Interviewer: This site on a PadR family transcriptional regulator mixes greasy helical surface with charged side chains and exposed backbone. How can a minibinder cover the first while giving the rest polar partners?

The target: MQKKSDVPQGTLALMVLKTLQVLGEQHGYGIARRIEQISGEVLAVNHGTLYPVLLRLEQEGAIASEWGASENNRRARFYKLTRAGHRLLQEETLGWQQTAEIVGRFLNARAEDLA

The starting binder: NSSSLSAEEKAAALLIQFLKIYDFLRELRRRTDPSFMEELVKADSISEALEVMKAAGVSEEEREQFASLIREFLKIANS

Structure prediction before any mutation:
Amino acid sequence: MQKKSDVPQGTLALMVLKTLQVLGEQHGYGIARRIEQISGEVLAVNHGTLYPVLLRLEQEGAIASEWGASENNRRARFYKLTRAGHRLLQEETLGWQQTAEIVGRFLNARAEDLA
Amino acid sequence: NSSSLSAEEKAAALLIQFLKIYDFLRELRRRTDPSFMEELVKADSISEALEVMKAAGVSEEEREQFASLIREFLKIANS
């Protein structure tokens, strides 16, 4: 059985923005659960990890929230991307693509590059 | 023969290592101009990448950390 790993804060911010872009408005538990499912349960996203990221993104104006009713008739805070959130997602996606490109070039590296 | 990771374990380890590299470069990207990342993408070796980082003012400690992160990724990929 594989141990779950905590998501780095910057990575979690990107994943939150992408989840909201693809799925639309979601409550915090829904966001967390989707990220864990997509990772094949490799990544752990609990309340203590996710809430600071949501707060920061909202303070920055990248997401907005409203109170609403969940399927259990409990109050839940629902999040959606703002226009600024869409722009931030574009910037972070470029950074991700650049990182993948850098790492990809090194995958063809020879043994001497490991010295 | 040394033991090897299962395909699932290897994929998970590669993902985790990639995320560490992404976060590291994200922090550098925030405090360098856009040309830094554009030049880094063009590097064909770890040595060349470290030279780009040195020219951009990245400290020796951070350059050593970057090299370590990349070498660990390649180690997992080649396991």
């Amino acid at each position: 059985m594989q141990k779950k790993s905590d998501v780095p804060q910057g990575t979690l911010a990107l994943m939150v923005l992408k989840t909201l872009q693809v799925l639309g408005e979601q409550h915090g538990y829904g966001i967390a659960r989707r990220i864990e499912q997509i990772s094949g349960e490799v990544l752990a996203v609990n309340h203590g990890t996710l809430y600071p990221v949501l707060l920061r993104l909202e303070q920055e104006g990248a997401i907005a929230s409203e109170w609403g009713a969940s399927e259990n008739n409990r109050r839940a805070r629902f999040y959606k991307l703002t226009r600024a959130g869409h722009r931030l997602l574009q910037e972070e996606t470029l950074g991700w693509q650049q990182t993948a490109e850098i790492v990809g070039r090194f995958l063809n590296a020879r043994a001497e590059d490991l010295a | 023969n040394s033991s090897s990771l299962s395909a699932e374990e290897k994929a998970a380890a590669l993902l985790i290592q990639f995320l560490k590299i992404y976060d590291f470069l994200r922090e550098l990207r925030r405090r360098t101009d856009p040309s830094f990342m554009e030049e880094l993408v063009k590097a064909d070796s770890i040595s060349e990448a470290l030279e780009v980082m040195k020219a951009a003012g990245v400290s020796e400690e951070e350059r050593e950390q970057f090299a370590s992160l990349i070498r660990e990724f390649l180690k997992i990929a080649n396991s």

Designer: Each side chain has to suit its own patch in size and polarity. The structures and outcomes here are all computed predictions about the interface, not measurements. Each trial is compared with the parent, the best design so far.

Interviewer: What comes of the binder replacements L19F, L25R and V41T?

Designer: They rank far lower. In the parent, helix 1's L19 touches target P8, T11, L43 and W96, its L25 meets T99, and helix 2's V41 lies against Q98, E101 and I102. The variant cannot be placed reliably, so crowding or buried charge is only a guess.

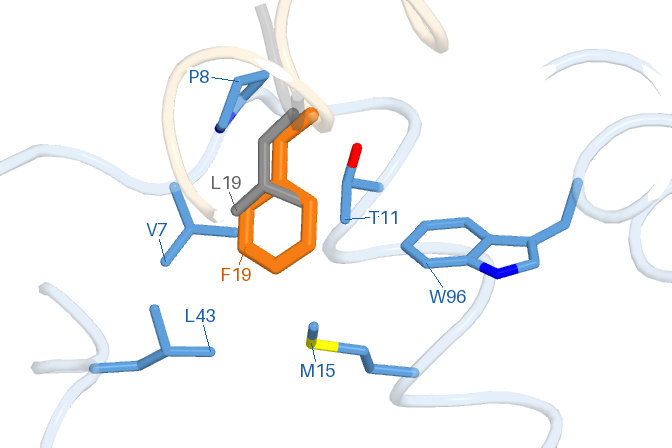
Binder replacement L19F near target P8, T11, L43 and W96, with the old side chain gray, the new orange and target residues blue. The close-ups each come from a single predicted structure, whose polar contacts are dashed; the discussion ignores those that don't recur across predictions.

Interviewer: And F18V, I46S and F66V?

Designer: These are predicted to impair binding severely. On helix 1, F18 spans target W96, T99, A100 and V103, whereas valine reaches only W96. Helix 4's position 66 loses target F106. Helix 3's new serine hydrogen-bonds to the target's D113 backbone, apparently too little to repay the lost hydrophobic cover.

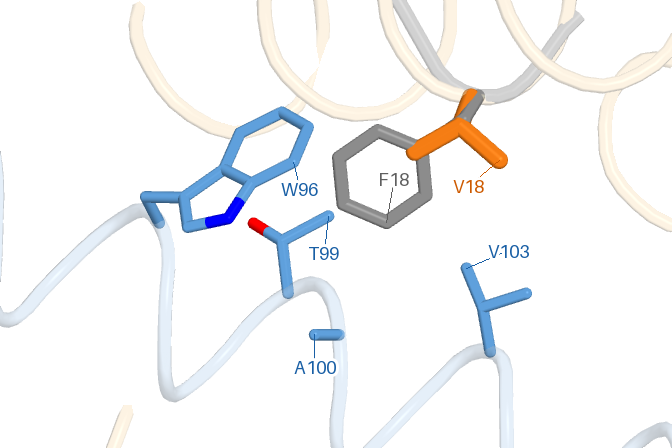
F18V beside target W96, T99, A100 and V103.

Interviewer: How about A43V, I46R and F66K?

Designer: The design ranks far lower. The parent's loop residue A43 makes a backbone hydrogen bond to target R105, while I46 and F66 touch target D113 and F106. Added charge may disturb this packing, but the modelled complex is too uncertain to say.

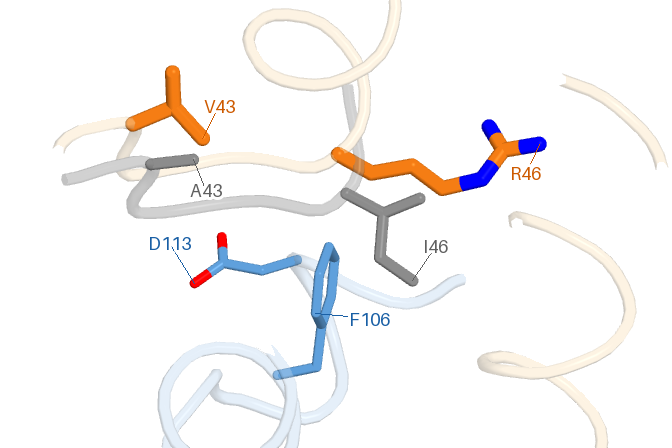
I46R and A43V near target F106 and D113.

Interviewer: What about E9G, I21K and I70V?

Designer: They are expected to hurt badly. Binder E9, on helix 1, has no lasting contact, but I21 and I70 cover target V103 and F106. Lysine is a poor chemical match for valine, though no dependable arrangement emerges to test that explanation.

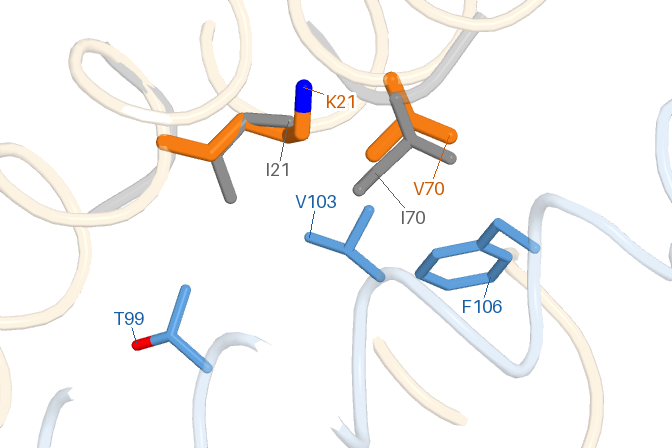
I21K and I70V near target T99, V103 and F106.

Interviewer: Next come Y22L, D23N and I70D.

Designer: That combination falls far below the parent. Helix 1's Y22 normally nestles among target T11, L14, G95, W96 and T99 and hydrogen-bonds to E92, while D23 bonds to the target's T11 backbone. Aspartate at 70 would put charge near target F106. The new contacts cannot be trusted.

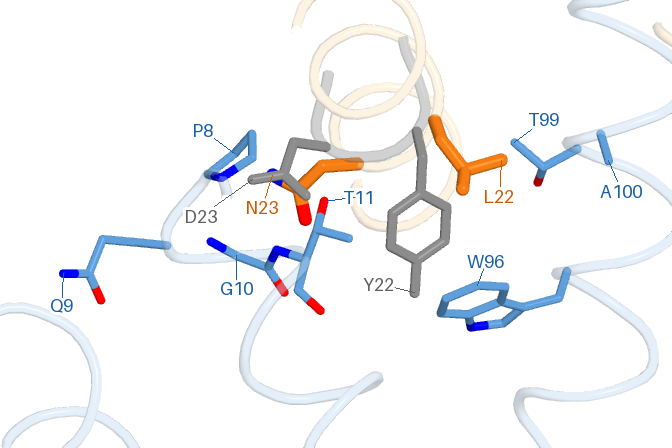
Y22L and D23N near target P8, T11, W96 and T99.

Interviewer: And L19S, V41A and D44N?

Designer: These are predicted to improve binding, and the design becomes the parent. S19 gives up target L43 and W96 but keeps P8 and T11, adding a backbone hydrogen bond to T11. Binder L15 and I16 now reach target L43, and D23 bonds to the Q9 backbone. A41 retains its backbone bond to target R105, and loop residue N44 trades a salt bridge with R105 for a hydrogen bond. Smaller side chains may let the binder settle better, though no replacement is isolated.

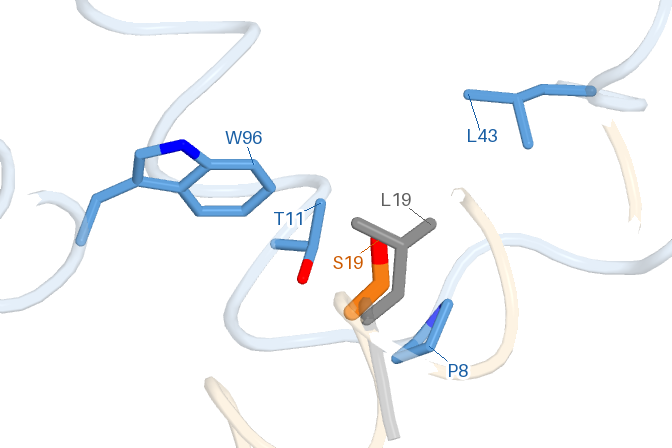
L19S beside target P8, T11, L43 and W96.

Interviewer: What happens with R29Y, M37Q and K42Q?

Designer: They rank far lower. Tyrosine forfeits the salt bridge from helix 1's R29 to target E92. On helix 2, Q37 hydrogen-bonds to target Q98 but loses methionine's contact with I102. Position 42 still only grazes target R105, and N44's bond to it disappears. Both charge pairing and hydrophobic cover seem to suffer.

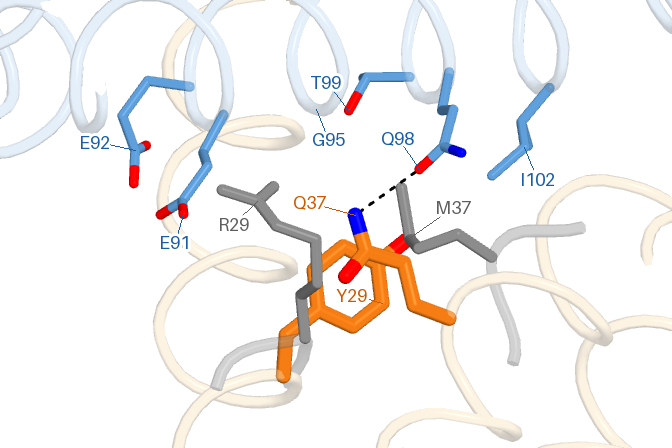
M37Q and R29Y near target E92, Q98 and I102.

Interviewer: Then E9D, L25V and L74K?

Designer: Those are expected to hurt. Position 9 contributes little either way, and the shorter V25 scarcely reaches target T99. On helix 4, K74 finds the target's A109 backbone and L114 but abandons F106 and L107, probably a poor exchange on such a greasy patch.

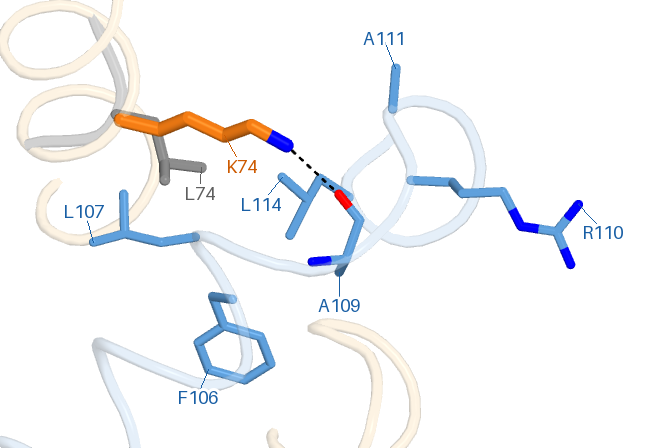
L74K near target F106, L107, A109 and L114.

Interviewer: How do A12L, Y22F and S68A fare?

Designer: They rank lower. Helix 1's position 12 still touches target V42, and helix 4's position 68 stays out of contact. F22 keeps most of tyrosine's neighbours but loses target L14 and, lacking a hydroxyl, the bond to E92. That suggests the ring alone is not enough.

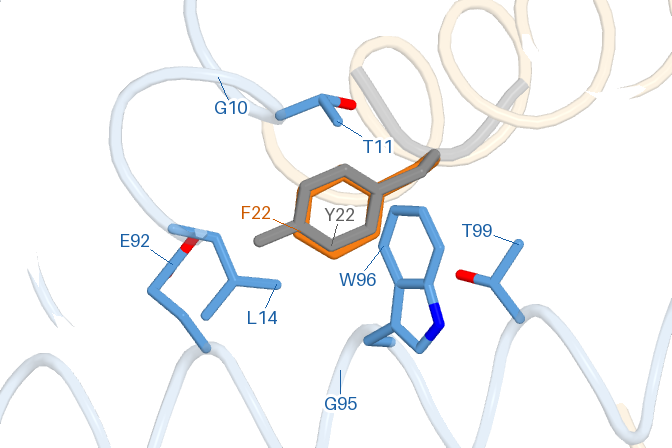
Y22F among target T11, L14, E92 and W96.

Interviewer: And R26N, M37L and F66Y?

Designer: The prediction is impaired binding. On helix 1, N26 makes a hydrogen bond where arginine has a salt bridge to target E92, and it loses G10. L37 keeps target Q98 but misses I102, while Y66 only brushes I102 and F106. Reach may matter at both 26 and 37.

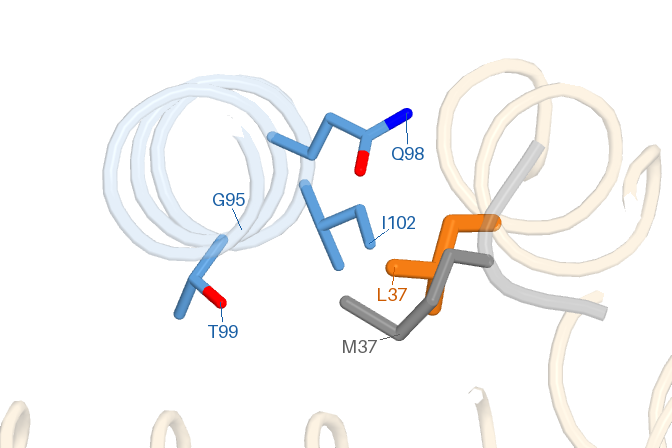
M37L near target Q98 and I102.

Interviewer: What of L15V, E38M and F73Y?

Designer: They rank about level, and the parent stays. V15 draws back from target L43, and helix 2's position 38 remains marginal beside Q98. On helix 4, Y73 covers target V103 and L107 as phenylalanine does, so the hydroxyl appears tolerated.

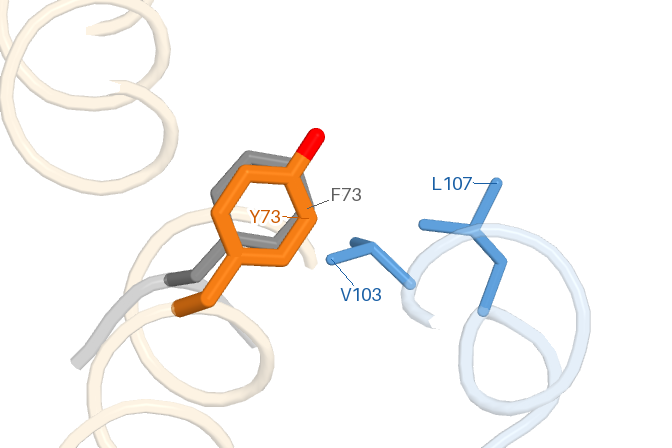
F73Y against target V103 and L107.

Interviewer: Suppose F73Y comes with S19Q and Y22L?

Designer: That is expected to hurt greatly. Y73 keeps its contacts, which points suspicion at the other replacements. Q19 hydrogen-bonds to target T11, but L22 loses T11, L14 and the E92 bond. Binder A12 and I16 also let go of target V42 and L43, suggesting that helix 1 sits differently.

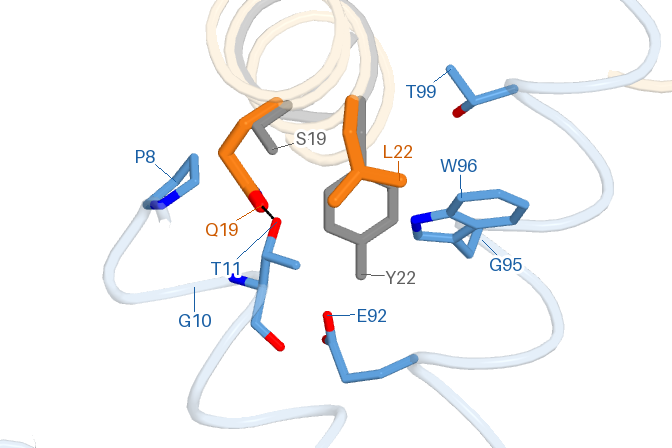
Y22L and S19Q near target P8, T11, E92 and W96, with the old binder laid onto the new pose.

Interviewer: And A12E, K54R and L74V?

Designer: This design ranks higher and becomes the parent. E12 still touches target V42, and helix 3's position 54 has no persistent contact before or after. V74 keeps target F106 and swaps L107 for L114, while binder R71 gains a hydrogen bond to the L114 backbone. I16's contact with L43 and S19's backbone bond are lost. Compact valine may let the target's tail approach, but the credit belongs to the set.

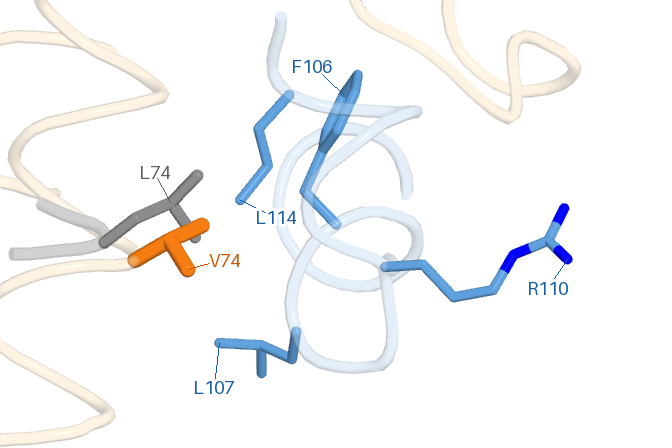
L74V among target F106, L107 and L114.

Interviewer: What follows from Y22N, M37I and A43N?

Designer: A large drop in rank. N22 hydrogen-bonds to target T99 but loses T11, L14, G95 and E92. I37 misses target I102, and N43 merely skims R105 and F106. New contacts elsewhere apparently cannot make up for the space that tyrosine leaves.

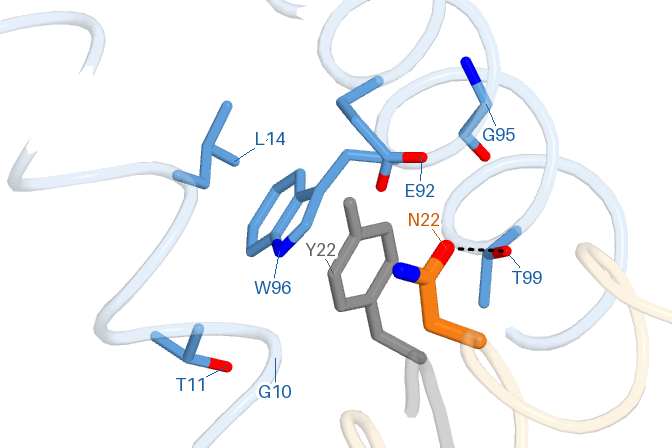
Y22N among target T11, L14, E92, W96 and T99.

Interviewer: How about L40I, K42L and V74M?

Designer: They are predicted to impair binding. Helix 2's I40 still meets target I102, though binder M37 no longer does, and position 42 stays peripheral. M74 keeps target F106 but trades L114 for L107, consistent with a shorter side chain suiting this spot.

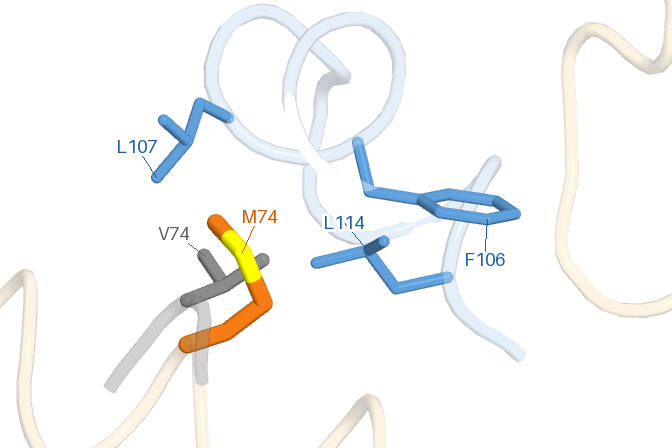
V74M near target F106, L107 and L114.

Interviewer: And S19F, D23E and V74L?

Designer: These rank far lower. F19 reaches further, adding target V7, M15, L43 and W96, and E23 preserves aspartate's bonds to G10 and T11. L74 regains target L107, but binder I46 and R71 lose their hold on D113 and L114. Extra bulk may enlarge local contact while displacing the target's tail.

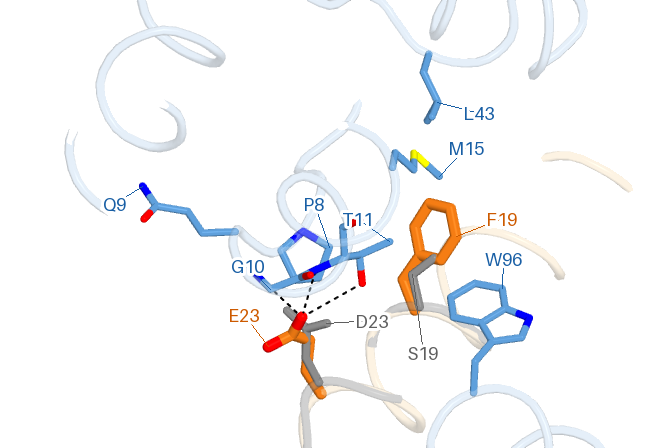
D23E and S19F near target P8, G10, T11, L43 and W96.

Interviewer: What do I70R, R71F and F73V do?

Designer: They are expected to hurt. R70 still lies against target F106, but F71 cannot make arginine's bond to the L114 backbone, and V73 loses L107. Binder S45 and I46 also release target D113 and L114, so helix 4 may help secure that tail.

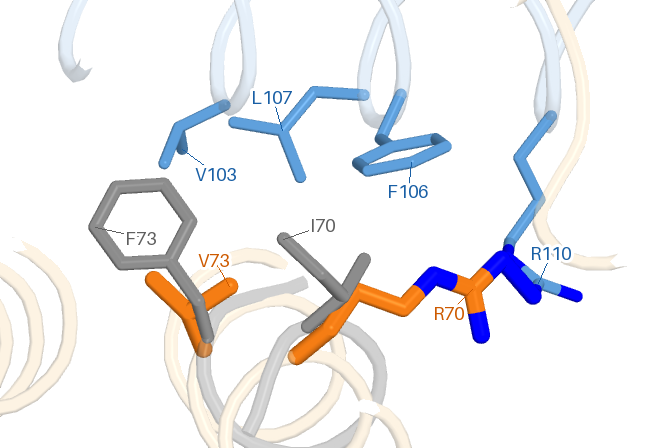
F73V and I70R near target V103, F106 and L107.

Interviewer: And E12I, Y22W and R71L?

Designer: The design ranks lower. I12 keeps target V42, and L71 touches L114 without the hydrogen bond. W22 rests against target E92 rather than bonding to it, and loses T11 and G95, while binder D23 loses G10. The larger ring seems a poorer fit.

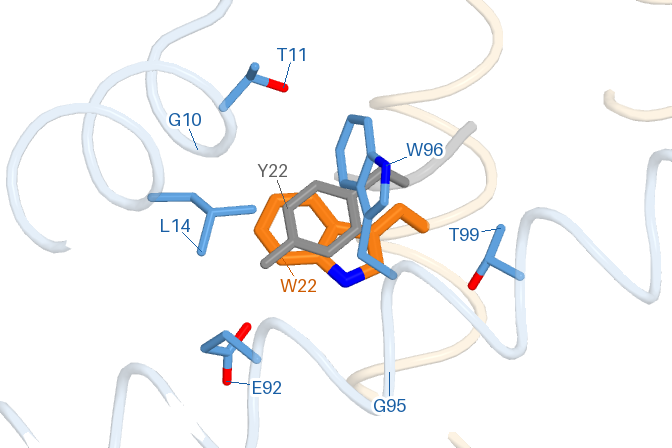
Y22W among target G10, T11, L14, E92 and W96.

Interviewer: Which design is best overall?

Designer: The one carrying L19S, V41A, D44N, A12E, K54R and L74V. It ranks far above the start, with a confidently predicted interface.

Its sequence: NSSSLSAEEKAEALLIQFSKIYDFLRELRRRTDPSFMEELAKANSISEALEVMRAAGVSEEEREQFASLIREFVKIANS

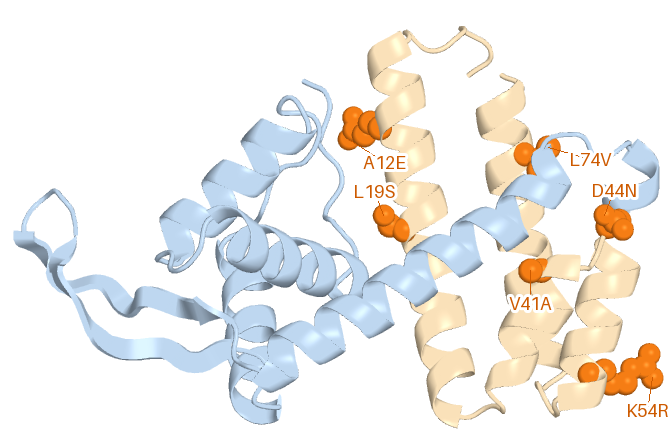
The whole final complex, with the target pale blue, the binder pale orange and side chains that differ from the start as orange spheres.

Interviewer: So what does this target want from a binder?

Designer: The predictions favor hydrophobic cover along the target helix from W96 to L107, supplied by binder F18, I21, L25, M37, L40, I70 and an aromatic residue at 73. Tyrosine at 22 both fills space and bonds to target E92, and every design replacing it ranks lower. Around this core, they favor arginines at 26 and 29 for target E92, D23 for G10 and T11, N44 for R105, and I46 and R71 for the tail's backbone. Small side chains are favored at 19, 41 and 74. Since replacements come in groups, these preferences are inferences. The predictions argue against bulk at 19 or 74, charge on the greasy patches, and giving up broad packing for an isolated hydrogen bond.